# Reading a nanobody interface, swap by swap

The starting design is a 118-residue nanobody modelled against a DUF4843 domain-containing protein from Weeksellaceae. It sits across several target loops and neighbouring strands, using all three of its binding loops, CDR1, CDR2 and CDR3.

Target sequence: MKNMLKYLMFFAAFFSIFSCVEDDGLPNPDYDKGSYLNFAKTEGTAGVLAGTNHFDYVIDYETIAAVSGSHDVKLVFDAANSTAVEGVDFQIVNATDNLASGENTGKFTVRVLESGMSPVAKVAKFKLQSATIPNSSFKQEFALSMSLVCNASTFVGTFDVNNGLFGAWSGQTIVQGTDPNTLILKDYIEVGYDIKLTYDPNSGNVTFTPQQTGYLHPSYGMISMKMAVNGAASKVDFCARKLTLNVNYYVSAGSFGDKVDTLTGS

Starting nanobody: ELQLVESGGGLVQAGGSLTVSCAASGFTIGVFFMHWSRQAPGKERELVATIYADGSTAYADTVKGRFTISRDNAKNTLYLQMNSLKPEDTAMYYCARRRGGSGVKYYWGQGTQVTVSG

Here is the predicted structure of the unmutated complex.
Amino acid sequence: MKNMLKYLMFFAAFFSIFSCVEDDGLPNPDYDKGSYLNFAKTEGTAGVLAGTNHFDYVIDYETIAAVSGSHDVKLVFDAANSTAVEGVDFQIVNATDNLASGENTGKFTVRVLESGMSPVAKVAKFKLQSATIPNSSFKQEFALSMSLVCNASTFVGTFDVNNGLFGAWSGQTIVQGTDPNTLILKDYIEVGYDIKLTYDPNSGNVTFTPQQTGYLHPSYGMISMKMAVNGAASKVDFCARKLTLNVNYYVSAGSFGDKVDTLTGS
Amino acid sequence: ELQLVESGGGLVQAGGSLTVSCAASGFTIGVFFMHWSRQAPGKERELVATIYADGSTAYADTVKGRFTISRDNAKNTLYLQMNSLKPEDTAMYYCARRRGGSGVKYYWGQGTQVTVSG
């Protein structure tokens, strides 16, 4: 019993020395051998909706295992392999994240700036760094594709019109249609006669079926409109808020010829 | 401000001719479609002649071949030449142009009286 008690006290002191071995905080760096850094994903897309000034994108990172102790992780912009410009196209809201003991996930916020955006995407590439957590062998780069989003919701409103048959006016209302990829020219020529347009969201090409304008020609009756006979394409530019119609105005007896109507957002 | 001022109305004998004018101010007529309408006593206003932004013209059947709408962009003036006038052509004649906003609305002049006797 006495020798076991001395052995237990020596063993307890030895364990207390190991537990007090601030070897957890010893001259070795704060290296965590059980944890390796990687991004949760290798790519993302940040679309800034026109008129919203910015979009905040969250980049998630992780470690394979929960860390011991507190660790700083940095998001590093790879300018040499990017088309986006830091400070012009985006801002890193937090370039350092602290991963606390017992944690295995963290995040960075990248603020994409509308003022730097166009419909043509730019790419910002990022890497992870830590002085105290090694990088894994996978998911070491994140590519953020960023662009301006202009769509029907940012396009609609009030327009100035130059109509090839009916001349110029202001205050023309365009709204979204109830069908997918449609725009409505409200009361375009006459009250009660909307014009429905279909658009391709990728090309901006506009098509429409023959429709009545509601205008009664004094000799020929109802003027209708259809796509131009010459085959010139109608176009919508959602970012510029511009609509160009290549249109043929006609009656049952004949045509007034191909015309160009231009509608410009006001 | 935008104004339309008709002139040149008067008394004329049946079979005669008359030109009425509409002087425009505050806008350029060459970029608008414009028309002449008329209102006889106790009747509703009726469309007589139209000129479109592309310069093409249209006429009511009751005046086709007798009336001619034209414009002089240098003078900013719309004309209606009326030939082979009939007593039924007796009316107040108004010029109009398209107003802004969705749907067709018009600015109207004060009118000029044309009276055909005989």
């Amino acid at each position: 019993m006495k020798n076991m008690l001395k052995y237990l006290m020596f063993f307890a002191a030895f364990f207390s020395i190991f537990s007090c071995v601030e070897d957890d905080g010893l001259p070795n760096p704060d290296y965590d051998k059980g944890s390796y850094l990687n991004f949760a994903k290798t790519e993302g897309t940040a679309g800034v909706l026109a008129g919203t000034n910015h979009f905040d994108y969250v980049i998630d990172y992780e470690t394979i295992a929960a860390v011991s102790g507190s660790h700083d992780v940095k998001l590093v912009f790879d300018a040499a392999n990017s088309t986006a410009v830091e400070g012009v196209d985006f801002q890193i809201v937090n370039a350092t994240d602290n991963l606390a003991s017992g944690e295995n996930t963290g995040k960075f916020t990248v603020r994409v700036l509308e003022s730097g955006m166009s419909p043509v995407a730019k790419v910002a590439k990022f890497k992870l760094q830590s002085a105290t957590i090694p990088n894994s062998s996978f998911k070491q780069e994140f590519a953020l594709s960023m662009s301006l989003v202009c769509n029907a919701s940012t396009f609609v409103g009030t327009f100035d019109v130059n109509n090839g048959l009916f001349g110029a006016w202001s205050g023309q209302t365009i709204v979204q249609g109830t069908d997918p990829n449609t725009l409505i020219l409200k009361d375009y020529i006459e009250v009660g006669y909307d014009i429905k347009l279909t658009y391709d969201p990728n090309s901006g090409n506009v098509t429409f079926t023959p429709q009545q304008t509601g205008y009664l020609h004094p000799s020929y009756g109802m003027i209708s409109m259809k796509m131009a006979v010459n085959g010139a394409a109608s176009k919508v530019d959602f970012c510029a808020r511009k609509l160009t119609l290549n249109v043929n105005y006609y009656v049952s007896a004949g045509s007034f010829g191909d015309k160009v109507d231009t509608l410009t957002g006001s | 401000e935008l104004q339309l001022v008709e002139s040149g109305g008067g008394l004329v004998q049946a079979g005669g001719s008359l030109t009425v004018s509409c002087a425009a101010s505050g806008f350029t007529i060459g970029v608008f479609f414009m028309h002449w309408s008329r209102q006889a006593p106790g009747k509703e206003r009726e469309l007589v002649a139209t000129i479109y932004a592309d310069g093409s013209t249209a006429y009511a059947d009751t005046v086709k071949g007798r009336f001619t709408i034209s414009r002089d962009n240098a003078k900013n003036t719309l004309y209606l030449q009326m030939n082979s006038l009939k007593p039924e052509d007796t009316a107040m004649y108004y010029c109009a142009r398209r107003r802004g906003g969705s749907g067709v609305k018009y600015y109207w002049g004060q009118g000029t009286q044309v009276t055909v006797s005989g």

Numbering runs sequentially along each chain and follows no antibody scheme. CDR1 lies against the target's Phe166, Ala168 and Tyr215. CDR2 meets target Leu165, Tyr215, His217, Pro218 and Lys259, while CDR3 reaches target Trp169 and the loop from Lys186 to Glu190.

Every structure and every effect on binding here is computed, and none is measured. Each mutant adds one swap to the current lead, the best design so far, and is judged against it.

## 1. D54F

Is D54F harmful or helpful? Very harmful, the prediction says. In CDR2, Asp54 rests against target Lys259 and forms a salt bridge with it. Phenylalanine puts an uncharged ring where that negative charge belongs, a plausible cause of the drop. The mutant cannot be placed reliably on the target, so its new contacts are unknown. The starting design remains the current lead.

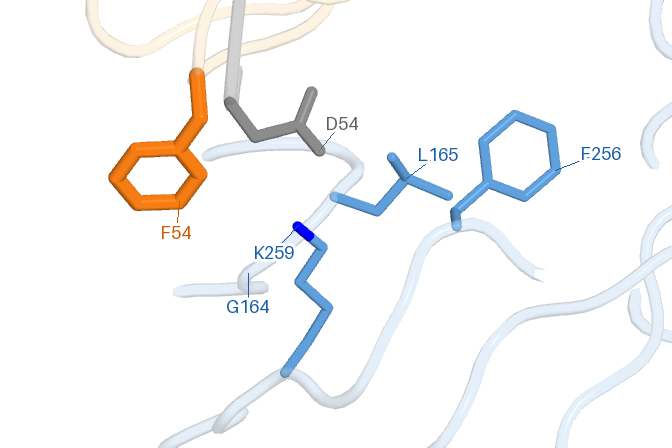
D54F, laid onto the earlier design's pose, with the old side chain in gray, the new one in orange and target Gly164, Leu165, Phe256 and Lys259 in blue. The close-ups each come from a single predicted structure, whose polar contacts are dashed; the description keeps to bonds found in a majority of the models.

## 2. R99E

How does R99E affect binding to the target? Favourably: predicted binding improves. Arg99 in CDR3 only grazes target Trp169, whereas Glu99 settles against it. The shorter, acidic side chain may fit better beside the tryptophan, enough to outweigh a lost hydrogen bond between binder Tyr52 and target His217. This mutant becomes the current lead.

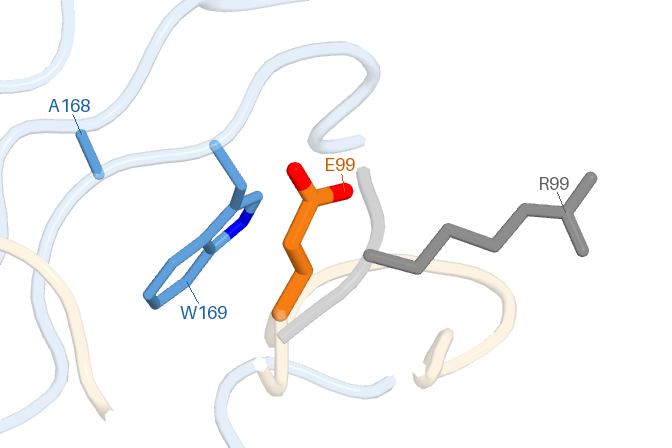
R99E beside target Ala168 and Trp169.

## 3. Y52F

Is the Y52F mutant an upgrade or a downgrade? A predicted upgrade. Tyr52 in CDR2 lies against target Leu165, Tyr215 and His217, and hydrogen-bonds to Tyr215. Phe52 gives up that bond but keeps those neighbours and adds target Phe166 and Ile223. This largely hydrophobic patch seems to suit a ring without a polar hydroxyl. Y52F joins R99E in the current lead.

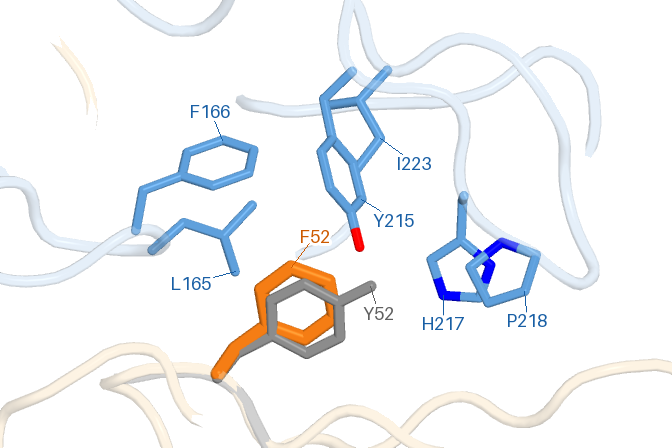
Y52F among target Leu165, Phe166, Tyr215, His217, Pro218 and Ile223.

## 4. Y59F

Briefly, what does Y59F do to binding? Next to nothing, as modelled. Tyr59 in CDR2 hydrogen-bonds to target Ser219 through its backbone, and Phe59 does the same. A backbone bond does not need the side chain's hydroxyl, which probably explains the tie. The current lead keeps Tyr59.

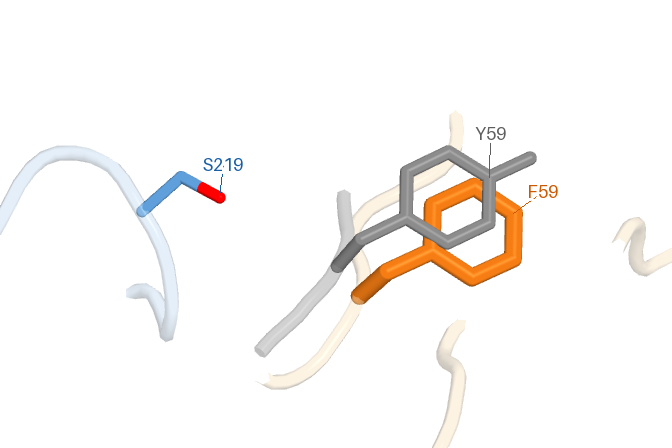
Y59F next to target Ser219.

## 5. G101K

Is G101K favourable or unfavourable for binding? Strongly unfavourable, by prediction. In the current lead, Gly101 of CDR3 makes backbone-to-backbone hydrogen bonds with target Asp187 and Tyr188. Lys101 leans on Asp187 but loses these bonds. Binder Gly100 also loses its backbone bond to target Trp169, and binder Phe52 parts from target Ile223. Lysine beside aspartate sounds attractive, yet the loop may need glycine's small size and flexibility to lie so close. Gly101 stays.

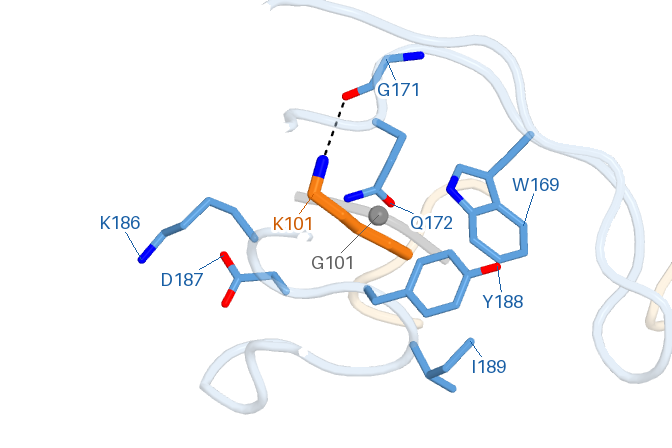
G101K with target Trp169, Gly171, Gln172, Lys186, Asp187, Tyr188 and Ile189.

## 6. A53Y

Does A53Y help or harm? It harms predicted binding. Ala53 in CDR2 shares a backbone hydrogen bond with target Leu165. Tyr53 preserves it and adds contact with target Gly164 and Gly167, so the contacts do not explain the decline. The swap is dropped.

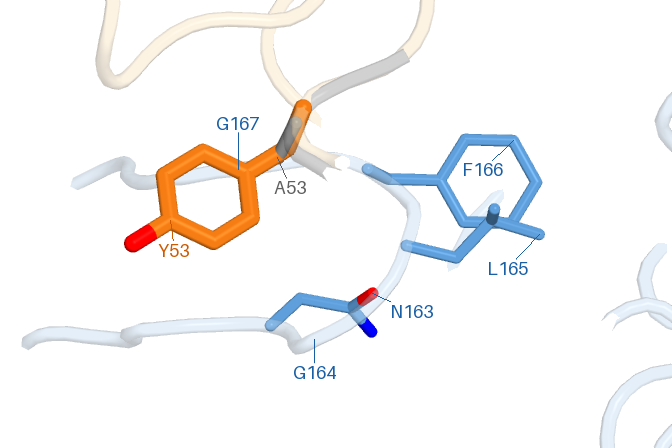
A53Y alongside target Asn163, Gly164, Leu165, Phe166 and Gly167.

## 7. G101Q

What is the effect of G101Q on binding? Unfavourable: computed binding suffers badly. Gln101 finds a hydrogen bond to the backbone of target Lys186, but glycine's backbone pairing with target Asp187 and Tyr188 disappears. The losses spread, with binder Phe52 leaving target Tyr215, binder Ala58 leaving target Pro218, and binder Gly100 no longer bonding to target Trp169. Charged and neutral replacements both fare poorly, suggesting that a long side chain is itself the trouble. The current lead is unchanged.

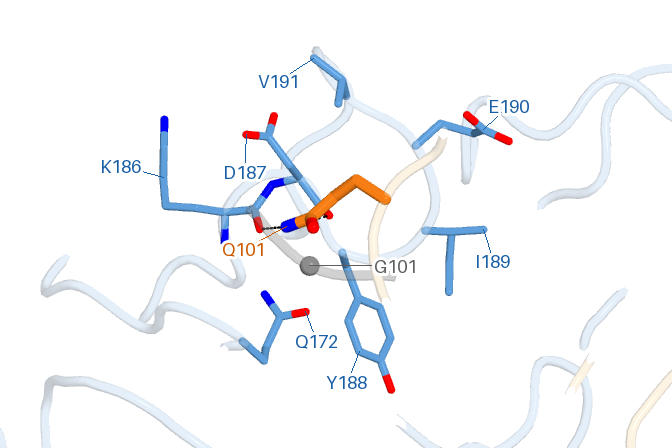
G101Q, with the old binder laid onto the new pose, near target Gln172, Lys186, Asp187, Tyr188, Ile189, Glu190 and Val191.

## 8. D54N

For binding, is D54N a step up or a step down? A large step down, in the model. Asparagine is nearly the shape of aspartate but carries no charge. The salt bridge to target Lys259 goes, and Asn54 only brushes that lysine and target Gly164 and Leu165. So close a comparison points to charge as what matters here. Asp54 is retained.

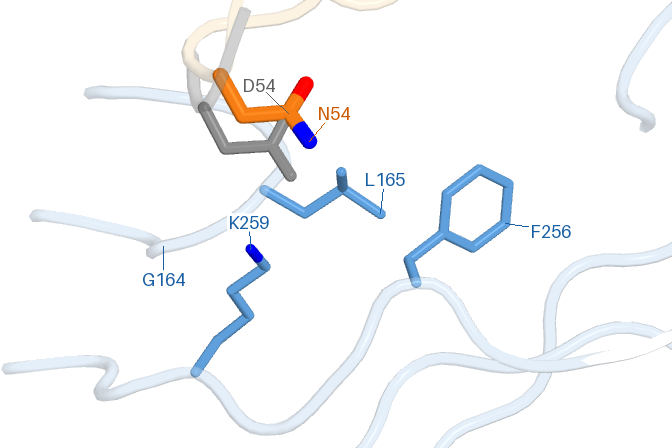
D54N facing target Gly164, Leu165, Phe256 and Lys259.

## 9. A58E

In short, what does A58E mean for binding? It is predicted to impair it. Ala58 in CDR2 touches target His217 and Pro218. Glu58 keeps both, reaches target Tyr215, and hydrogen-bonds to Tyr215 and His217. New bonds also link binder Asp61 to target Ser219 and binder Ser102 to the backbone of target Thr173. However, binder Phe52 loses its hold on Tyr215 and His217, and the polar gains may not repay that lost aromatic packing. Ala58 stays.

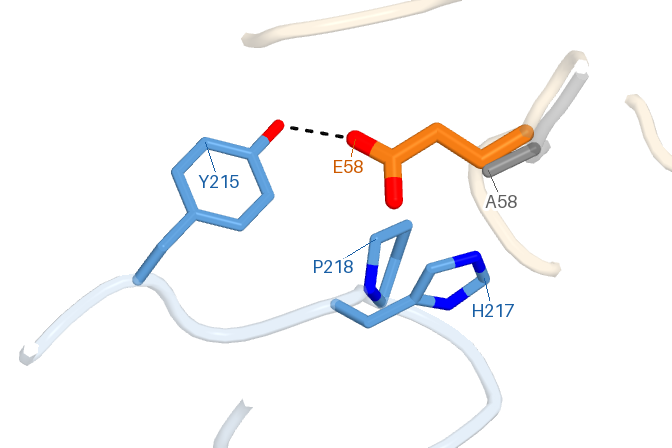
A58E against target Tyr215, His217 and Pro218.

## 10. R98H

Does R98H favour or disfavour binding? It heavily disfavours it, according to the calculation. In the current lead, Arg98 of CDR3 hydrogen-bonds to the backbone of target Ile189 and forms a salt bridge with target Glu190. His98 keeps the hydrogen bond and rests on Ile189, but the salt bridge is gone, as is binder Gly100's bond to target Trp169. Shorter and mostly neutral, histidine is probably a poor partner for the glutamate. The swap is set aside.

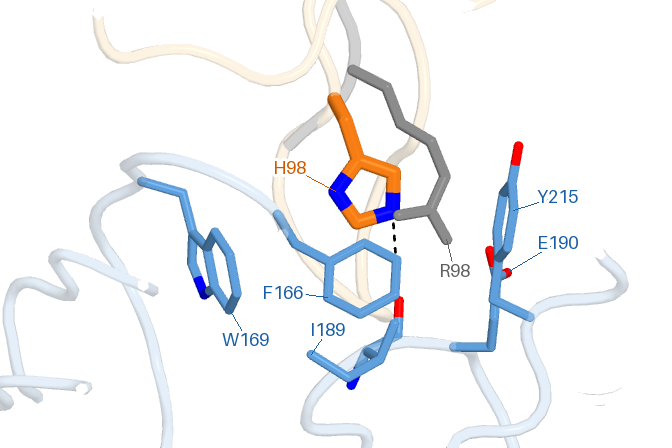
R98H amid target Phe166, Trp169, Ile189, Glu190 and Tyr215.

## 11. V31L

Is V31L harmful or helpful? Harmful, the model suggests. Val31 in CDR1 only skims target Gly167 and Ala168 in the current lead, while Leu31 makes a backbone-to-backbone hydrogen bond with Ala168. That apparent gain leaves the poorer result unexplained. Val31 is kept.

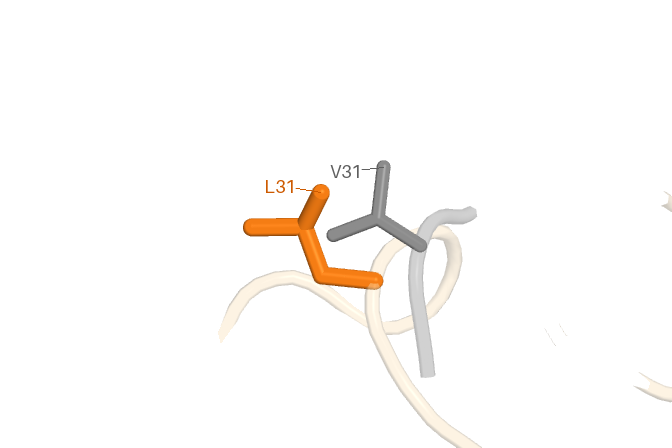
V31L, with no target residue close enough to be drawn.

## 12. G103T

How would you characterise the effect of G103T? Neutral: predicted binding is essentially unaltered. Gly103 in CDR3 has only a glancing contact with target Asp187, and Thr103 makes no lasting contact at all. Unlike Gly101, this glycine seems to have little to lose. The swap is not carried forward.

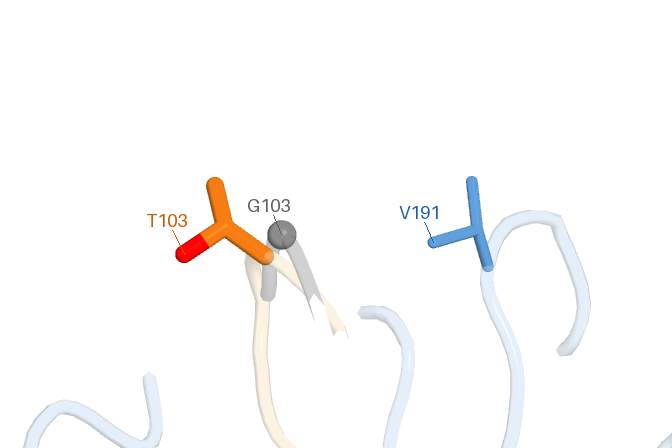
G103T near target Val191.

## 13. D54H

Is the D54H mutant an upgrade or a downgrade? A steep predicted downgrade. His54 still lies against target Lys259, but a hydrogen bond replaces the salt bridge. Binder Phe52 gains target Phe256 while losing Tyr215, and binder Ala58 slips off target Pro218. As with phenylalanine and asparagine, the missing negative charge is the likeliest cause. The current lead holds on to Asp54.

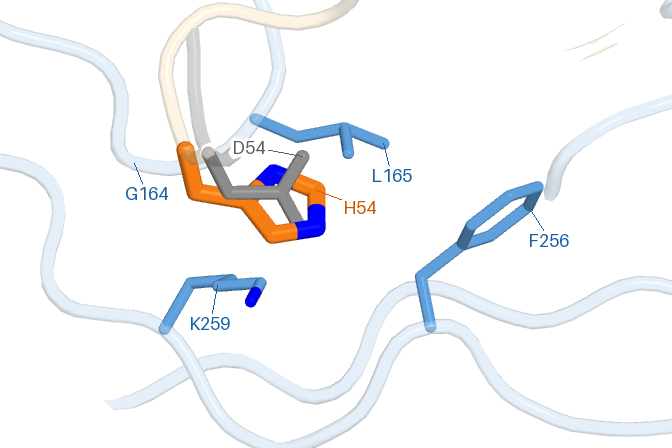
D54H with target Gly164, Leu165, Phe256 and Lys259.

## 14. F33Q

Briefly, what does F33Q do to binding? It improves it, as computed. Phe33 in CDR1 presses against target Phe166 and Tyr215. Gln33 maintains the Phe166 contact and hydrogen-bonds to Tyr215, so an amide may suit that tyrosine better than another ring does. The gain comes even though binder Phe52 loses target Ile223 and binder Tyr59 loses its bond to target Ser219. The current lead is now F33Q/Y52F/R99E.

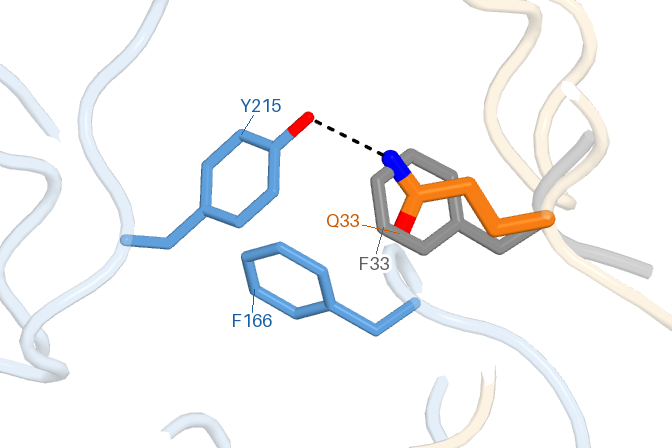
F33Q beside target Phe166 and Tyr215.

## 15. F52T

Is F52T favourable or unfavourable for binding? The prediction is sharply unfavourable. Phe52 spans target Leu165, Phe166, Tyr215 and His217, a patch that tyrosine also largely covers. Small, polar threonine probably cannot fill the space of either ring, although the mutant has no trustworthy placement from which to read contacts. Phe52 stays.

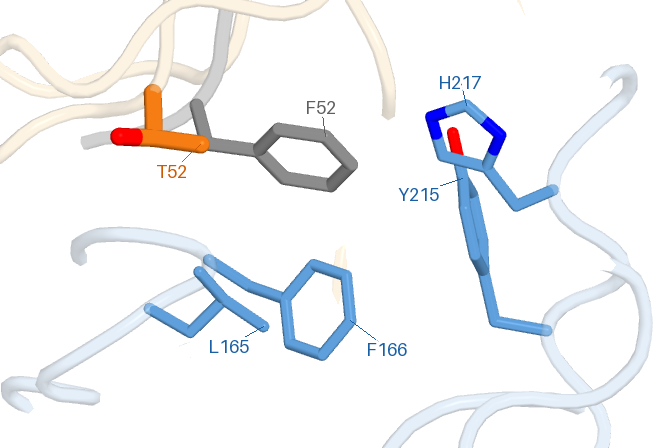
F52T with target Leu165, Phe166, Tyr215 and His217.

## 16. F32Y

Does F32Y help or harm? Neither, going by the prediction. Phe32 in CDR1 rests on target Ala168, and so does Tyr32. The ring appears to supply the contact, with the hydroxyl adding little. The current lead keeps Phe32.

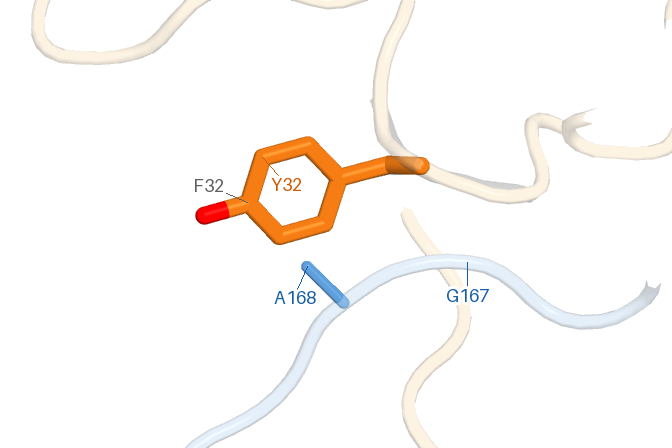
F32Y next to target Gly167 and Ala168.

## The resulting design

The best design overall is F33Q/Y52F/R99E. It is predicted to bind far better than the starting nanobody, and its interface is modelled with confidence.

Final nanobody: ELQLVESGGGLVQAGGSLTVSCAASGFTIGVFQMHWSRQAPGKERELVATIFADGSTAYADTVKGRFTISRDNAKNTLYLQMNSLKPEDTAMYYCARREGGSGVKYYWGQGTQVTVSG

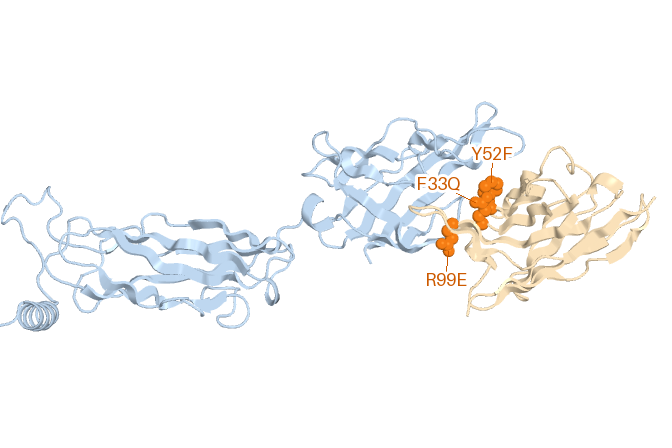
The whole final complex, with the target in pale blue, the binder in pale orange and the side chains that differ from the start as orange spheres.

## What this target wants

The predictions favour two charge pairs: binder Asp54 with target Lys259, and binder Arg98 with target Glu190. They also favour an aromatic ring at binder position 52, with phenylalanine ahead of tyrosine, over target Leu165, Phe166, Tyr215 and His217. At binder position 101 they prefer glycine, whose backbone pairs with target Asp187 and Tyr188.

Around this core, the preferred binder residues are Gln33, hydrogen-bonding to target Tyr215, and Glu99, lying against target Trp169. Binder Val31, Ala53 and Ala58 each do better than the larger replacement tried, while positions 32, 59 and 103 tolerate the modest swaps made there.

On these predictions, avoid neutralising either salt bridge, replacing the ring at 52 with a small polar group, or putting a long side chain at 101. Be wary, too, of judging a swap by its new hydrogen bonds alone, since they can come at the cost of a neighbour's packing.